# A nanobody against a DUF427 domain-containing protein

Our target was a DUF427 domain-containing protein from Aurantimonadaceae: MSLPSDLTFKTEAQSEPVIIRRHDAVIAATKAAVLVHAGEVPVYYVPRADVYEEHLVETEAGPAPIGTGRARFWSVTASGGGVEKAVWMLEDPTGDLESLTGHFGFDPDPFNITVG

Our starting binder was this nanobody: QVQLQESGGGLVQAGGSLRLSCKASGITIDDYAMTWYRQAPGKERELVALILDEFLIYTVDSVKGRFTISRDNVQNTVYLEMNNLKPEDTAVYYCNARDRSTGENYWGQGTQVTVSS

Let's begin with the site, numbering residues sequentially along each chain rather than by an antibody scheme. On one side, the binder's CDR2 and framework Leu47 covered a largely nonpolar patch of target strands, including Ile19, Val26, Ala29 and Thr30. Binder Asp53 formed a salt bridge with the adjoining target Lys31. On the other side, CDR3 met an acidic stretch of the target running from Asp50 to Glu54.

Every structure and every change in binding here was predicted by computer, with nothing measured at the bench. Each mutant was built on the best design so far, the working design, and compared with it.

## CDR3 and the acidic stretch

We began with p.Gly103Ala, at a glycine that only grazed target Glu54. The mutant ranked lower than the starting design. The model could not place it reliably, so any reason is a guess, but the loop may have needed glycine's backbone freedom.

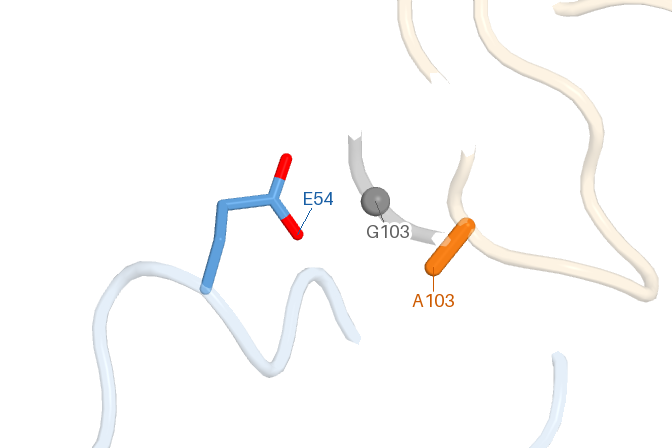
The mutation p.Gly103Ala near target Glu54, with the old residue in gray, the new side chain in orange and the target in blue. These views use one predicted model apiece and draw its polar contacts as dashes; the text follows the consensus of the predictions, so the two can differ.

Next came p.Arg98Tyr. This arginine lay against target Tyr52 and Glu54, formed a salt bridge with the latter, and hydrogen-bonded to the backbone of target Val51. The modelled interface deteriorated, and no dependable pose emerged. A neutral ring was probably a poor substitute for a flexible, positive side chain.

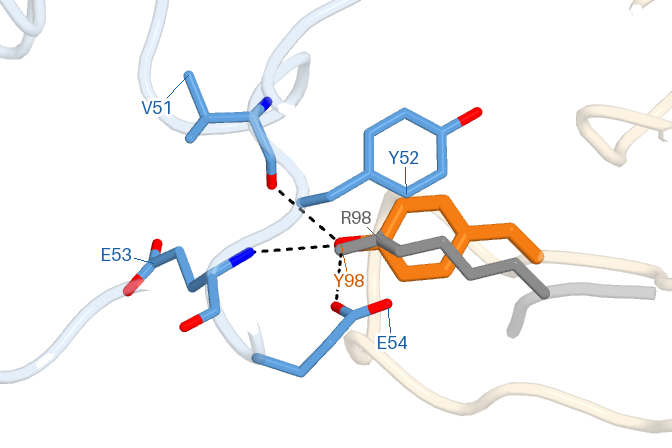
The mutation p.Arg98Tyr with target Val51, Tyr52, Glu53 and Glu54.

With p.Arg98Val, the same arginine, with its salt bridge and backbone bond, gave way to a small branched residue. By the model, this mutant was less likely to bind. Its placement was uncertain; valine presumably lacked both reach and charge.

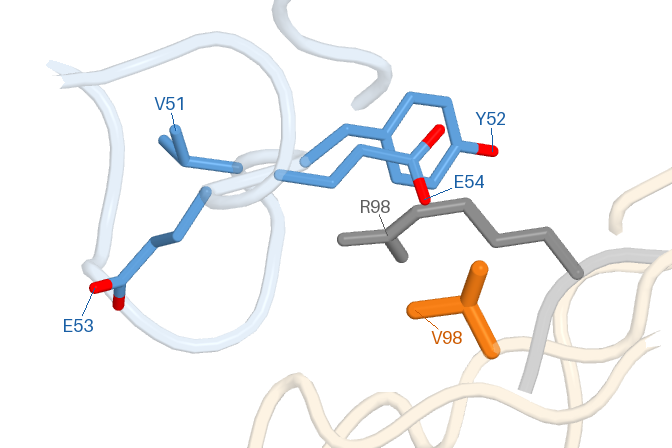
The mutation p.Arg98Val beside target Val51 through Glu54.

## CDR2 at the strands

In p.Leu56Trp, a leucine resting on target Ala29, Thr30 and Lys31 became a tryptophan. This ranked lower, leaving the starting design in place. There was no trustworthy pose to inspect, though the double ring may have been too large for the space.

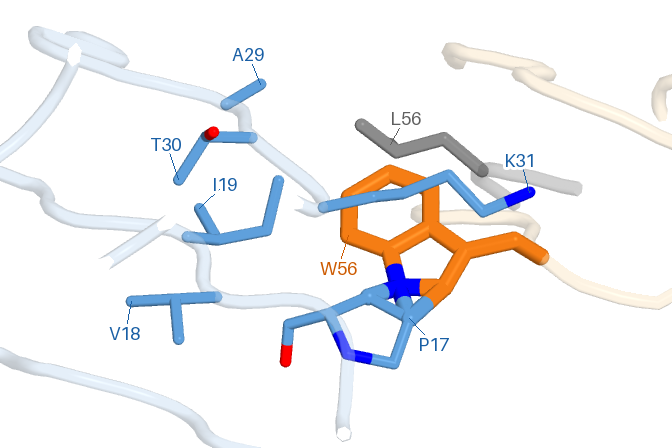
The mutation p.Leu56Trp among target Pro17, Ile19, Ala29, Thr30 and Lys31.

## Around target Ala49 to Tyr52

What about p.Arg98Lys, at the arginine that engaged target Val51, Tyr52 and Glu54? The modelled interface improved, and this became the working design. Lysine kept the backbone bond to Val51 and lay against target Asp50 and Tyr52, without the Glu54 salt bridge. A slimmer positive side chain may have fitted this acidic stretch better.

Elsewhere, binder Leu52 gained contact with target Lys31, binder Tyr58 took over from Leu50 on target Val26, and binder Asn105 lost its hydrogen bond to target Glu54.

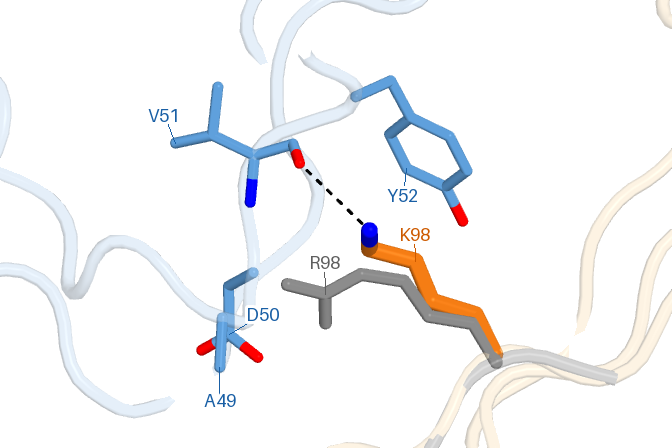
The mutation p.Arg98Lys by target Ala49 through Tyr52, with the old binder laid onto the new pose.

Then p.Lys98Asn replaced that lysine, which touched target Asp50, Val51 and Tyr52. The mutant ranked far lower and had no reliable pose. Taken together, the substitutions suggested that position 98 needed length and positive charge, with polarity alone insufficient.

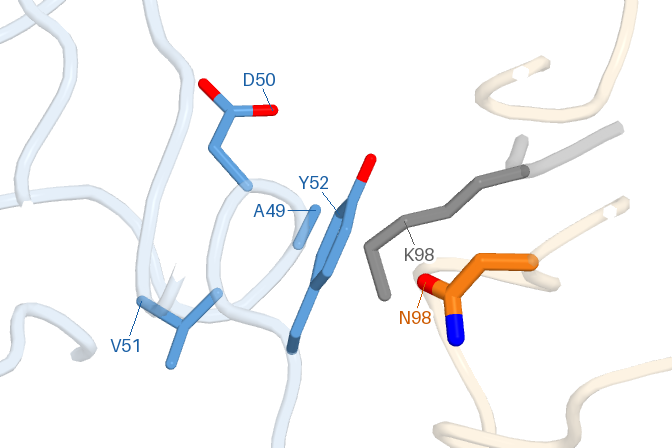
The mutation p.Lys98Asn with target Ala49, Asp50, Val51 and Tyr52.

Next door, p.Asp99Phe changed an aspartate that merely brushed target Ala49. The model judged this mutant much less likely to bind and could not settle its position. So faint a contact did not explain so large an effect.

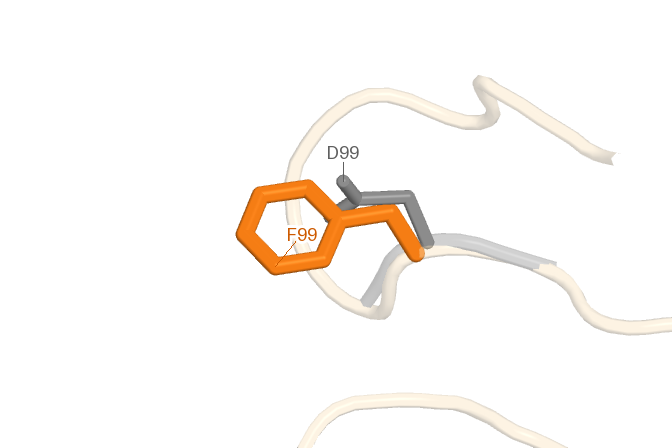
The mutation p.Asp99Phe laid onto the earlier design's pose, with no target residue close enough to draw.

## Across the two binder loops

In CDR2, p.Leu52Ala shortened the leucine now leaning on target Lys31. The modelled interface deteriorated sharply. No convincing pose remained, but leucine's bulk may have supported either that contact or its own loop.

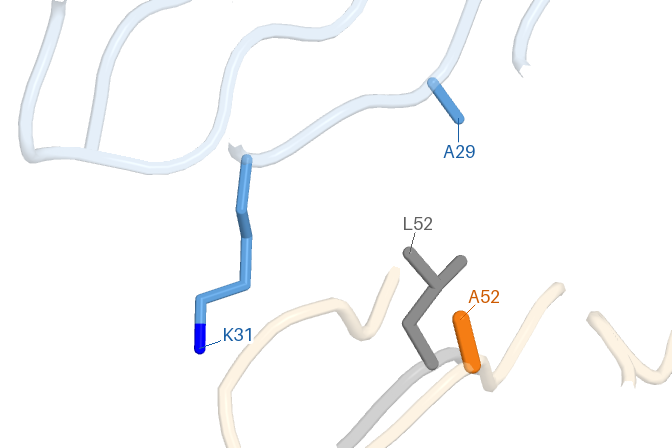
The mutation p.Leu52Ala near target Ala29 and Lys31.

In CDR3, p.Asp99Trp put tryptophan in place of the aspartate skimming target Ala49. It ranked far lower, with its placement unresolved. Perhaps the aspartate helped shape CDR3 in a way that an aromatic ring could not.

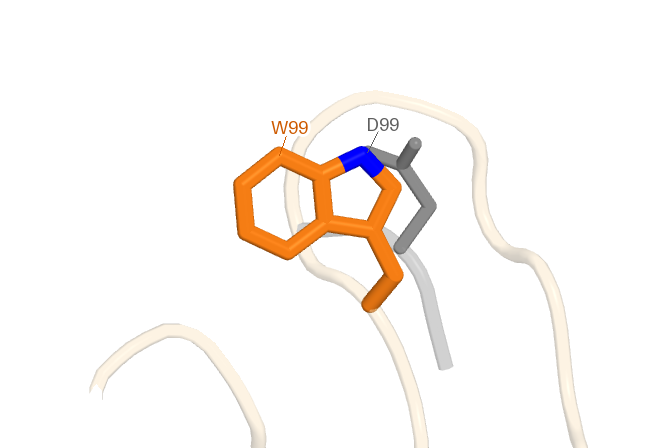
The mutation p.Asp99Trp, with no target residue within drawing distance.

Now consider p.Tyr58Phe. In the working design, this tyrosine covered target Ile19, Arg21 and Val26 and hydrogen-bonded to Arg21. The mutant was less likely to bind, according to the model. Phenylalanine kept the packing but lost the hydrogen bond, which suggested that the hydroxyl mattered.

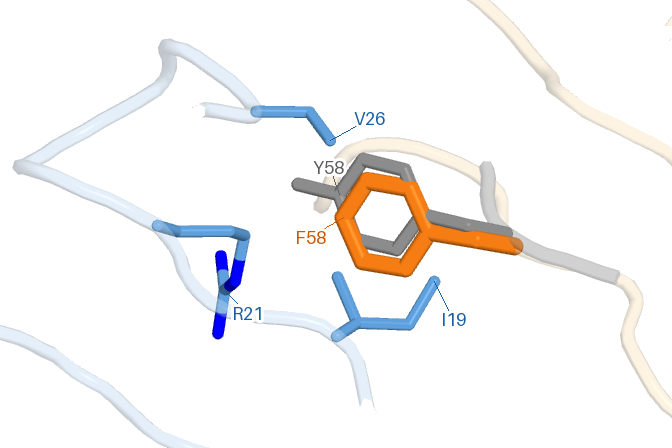
The mutation p.Tyr58Phe against target Ile19, Arg21 and Val26.

The mutation p.Leu52Arg exchanged the leucine against target Lys31 for arginine. It ranked much lower, and the model found no secure arrangement. A positive charge beside that lysine may have been unwelcome; with the alanine result, this pointed toward a medium-sized nonpolar residue.

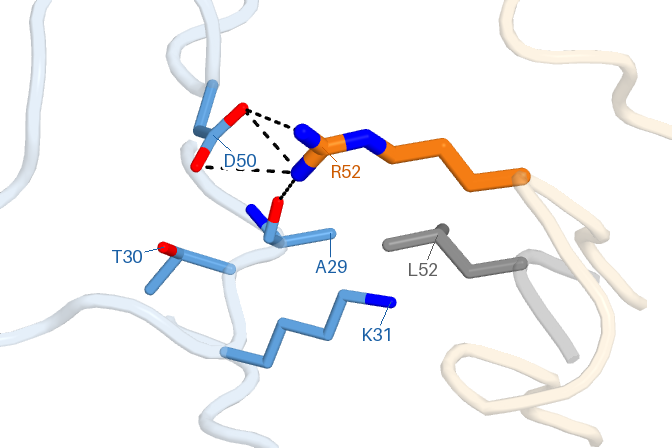
The mutation p.Leu52Arg with target Ala29, Thr30, Lys31 and Asp50.

## The rim of the site

With p.Phe55Asp, we came to a phenylalanine in glancing contact with target Pro17. By the model, the mutant was more likely to bind, so Asp55 joined Lys98 in the working design. The aspartate only brushed target Pro17 and Lys31, and binder Leu52 stopped packing against Lys31. Those contacts explained little, although trading a little-used hydrophobic ring for a negative charge near lysine plausibly helped.

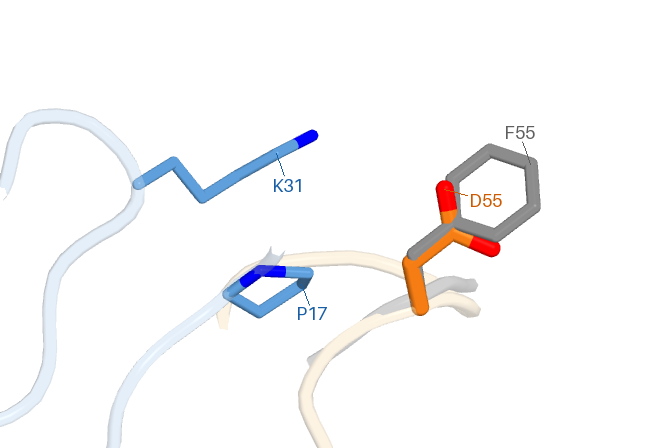
The mutation p.Phe55Asp near target Pro17 and Lys31.

Then came p.Ser101Arg, at a serine that scarcely reached target Ala49. The ranking was essentially unchanged, and serine stayed. Arginine made the same marginal contact, apparently finding no partner for its charge.

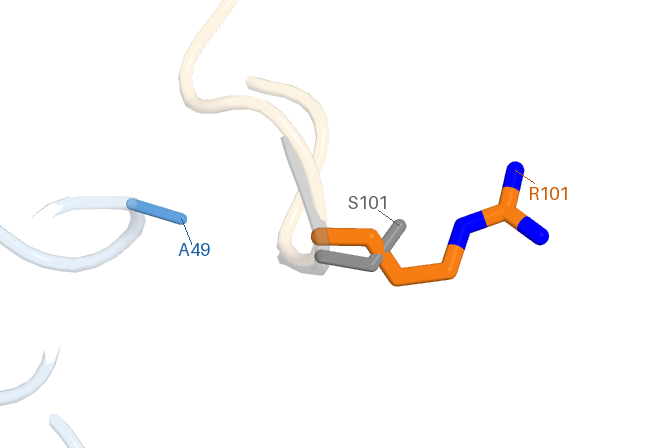
The mutation p.Ser101Arg beside target Ala49.

## The patch around target Arg21

The mutation p.Tyr58Glu replaced the tyrosine that lay over target Ile19, Arg21 and Val26 and bonded to Arg21. The modelled interface deteriorated. Glutamate touched Ile19 and formed a salt bridge with Arg21, but no longer covered Val26.

Binder Tyr37 gained a hydrogen bond to target Glu54, while like charges drew together: binder Asp61 with target Asp24, and binder Lys64 with target Arg21. Lost packing and repulsion probably outweighed the new bonds.

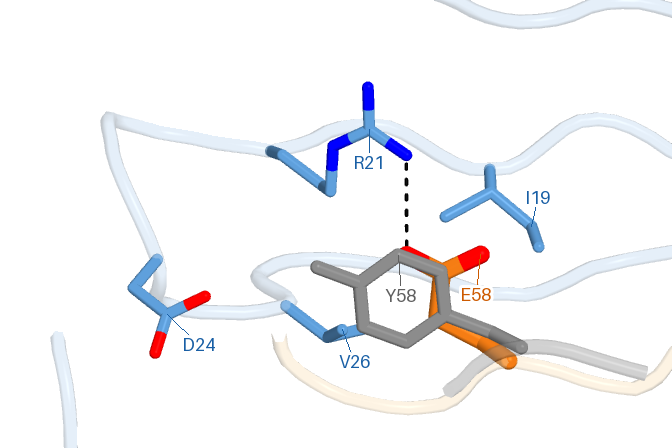
The mutation p.Tyr58Glu among target Ile19, Arg21, Asp24 and Val26.

We then saw p.Tyr58Phe again, with the same tyrosine contacts but with Asp55 now present. Once more it ranked lower. The ring kept its neighbours and the bond to target Arg21 vanished, so this position seemed to need both ring and hydroxyl.

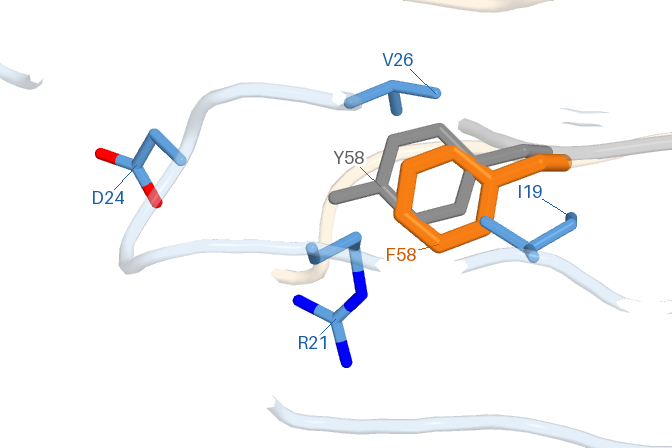
The mutation p.Tyr58Phe with target Ile19, Arg21, Asp24 and Val26.

## Along CDR3

In p.Asp99Tyr, tyrosine replaced the aspartate at the fringe of target Ala49. This mutant was far less likely to bind, by the model. Tyrosine held no consistent contact with the target, so the cause may have been indirect, through the loop's shape or charge.

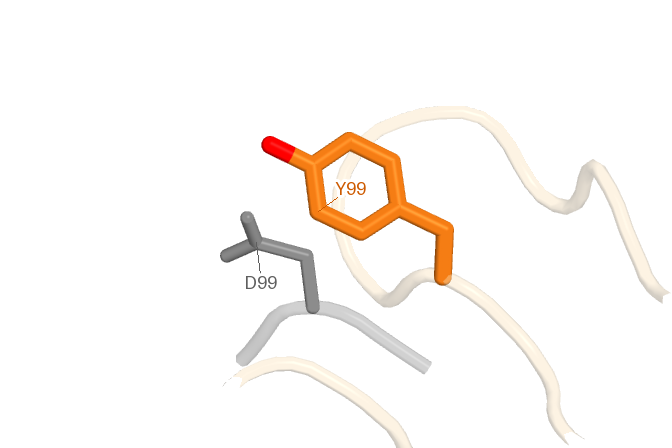
The mutation p.Asp99Tyr, with no target residue near enough to show.

Further along, p.Asn105Gln lengthened an asparagine that had no stable target contact in the working design. The modelled interface improved greatly, and the mutation was carried forward. Glutamine rested against target Tyr52 and hydrogen-bonded to target Glu54. Its extra methylene probably brought the same amide chemistry within comfortable reach.

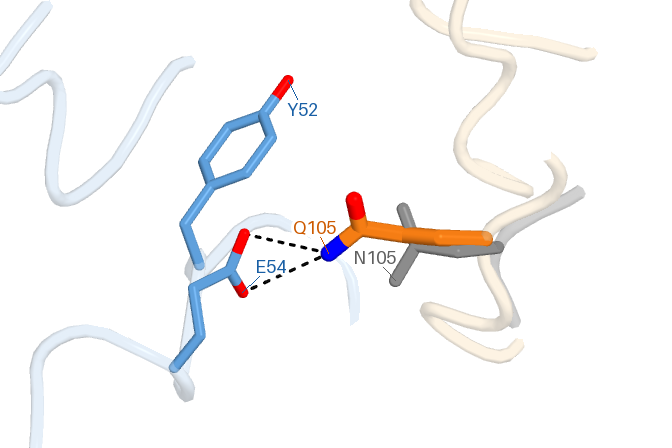
The mutation p.Asn105Gln beside target Tyr52 and Glu54.

With p.Asp99Gly, the aspartate lightly touching target Ala49 became glycine. The mutant ranked lower, so aspartate stayed. Glycine still grazed Ala49, but contacts in CDR2 shifted. Binder Leu50 moved from target Ala29 and Tyr52 to Ile19 and Val26, and binder Leu52 met target Pro17. Binder Asp55 lost a salt bridge to target Lys31 that the working design had by then acquired.

Because glycine and the aromatics all ranked lower, bulk alone could not be the explanation. Asp99 may have held CDR3 in a shape that seated the whole binder.

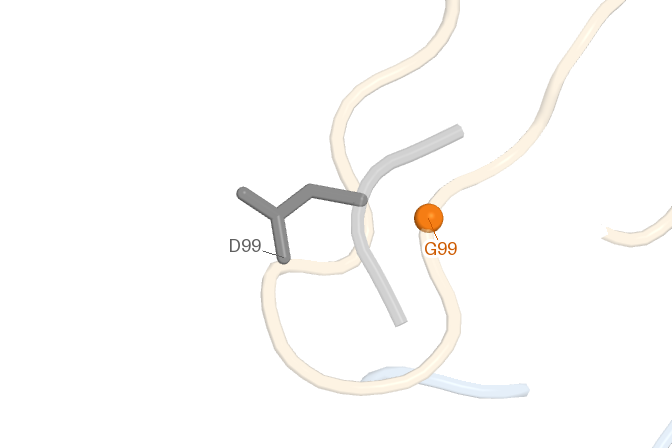
The mutation p.Asp99Gly, with no target residue close enough to appear.

## What this target wanted from a binder

The best design carried p.Phe55Asp + p.Arg98Lys + p.Asn105Gln and ranked far higher than the start, with a confidently predicted interface.

Its sequence was: QVQLQESGGGLVQAGGSLRLSCKASGITIDDYAMTWYRQAPGKERELVALILDEDLIYTVDSVKGRFTISRDNVQNTVYLEMNNLKPEDTAVYYCNAKDRSTGEQYWGQGTQVTVSS

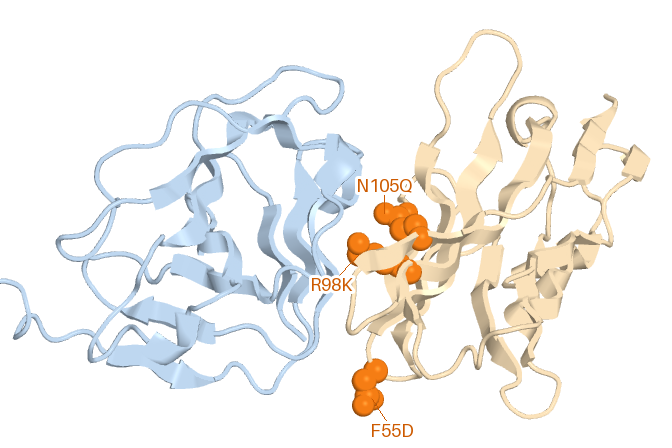
The whole final complex, with the target in pale blue, the binder in pale orange and the side chains changed from the start as orange spheres.

So what should you take away? Over the target's strands, the predictions favored moderate nonpolar bulk. Binder Leu47 sat on target Val26, Leu50 on target Ala29 and Tyr52, and Leu56 on target Pro17, Ile19, Ala29 and Thr30. Binder Tyr58 supplied both a packing ring and a hydroxyl for target Arg21.

Around target Lys31, they favored acidic partners, binder Asp53 and Asp55. Along the acidic stretch, they favored lysine at binder position 98, reaching the backbone of target Val51, and glutamine at 105, reaching target Tyr52 and Glu54. Framework Glu44 also hydrogen-bonded to target Ser79, though no mutant tested its importance.

The predictions argued against neutral replacements at binder position 98, tryptophan at 56, alanine or arginine at 52, and losing either ring or hydroxyl at 58. They also favored keeping binder Asp99 and Gly103, a reminder that a residue can hardly touch the target and still be costly to change.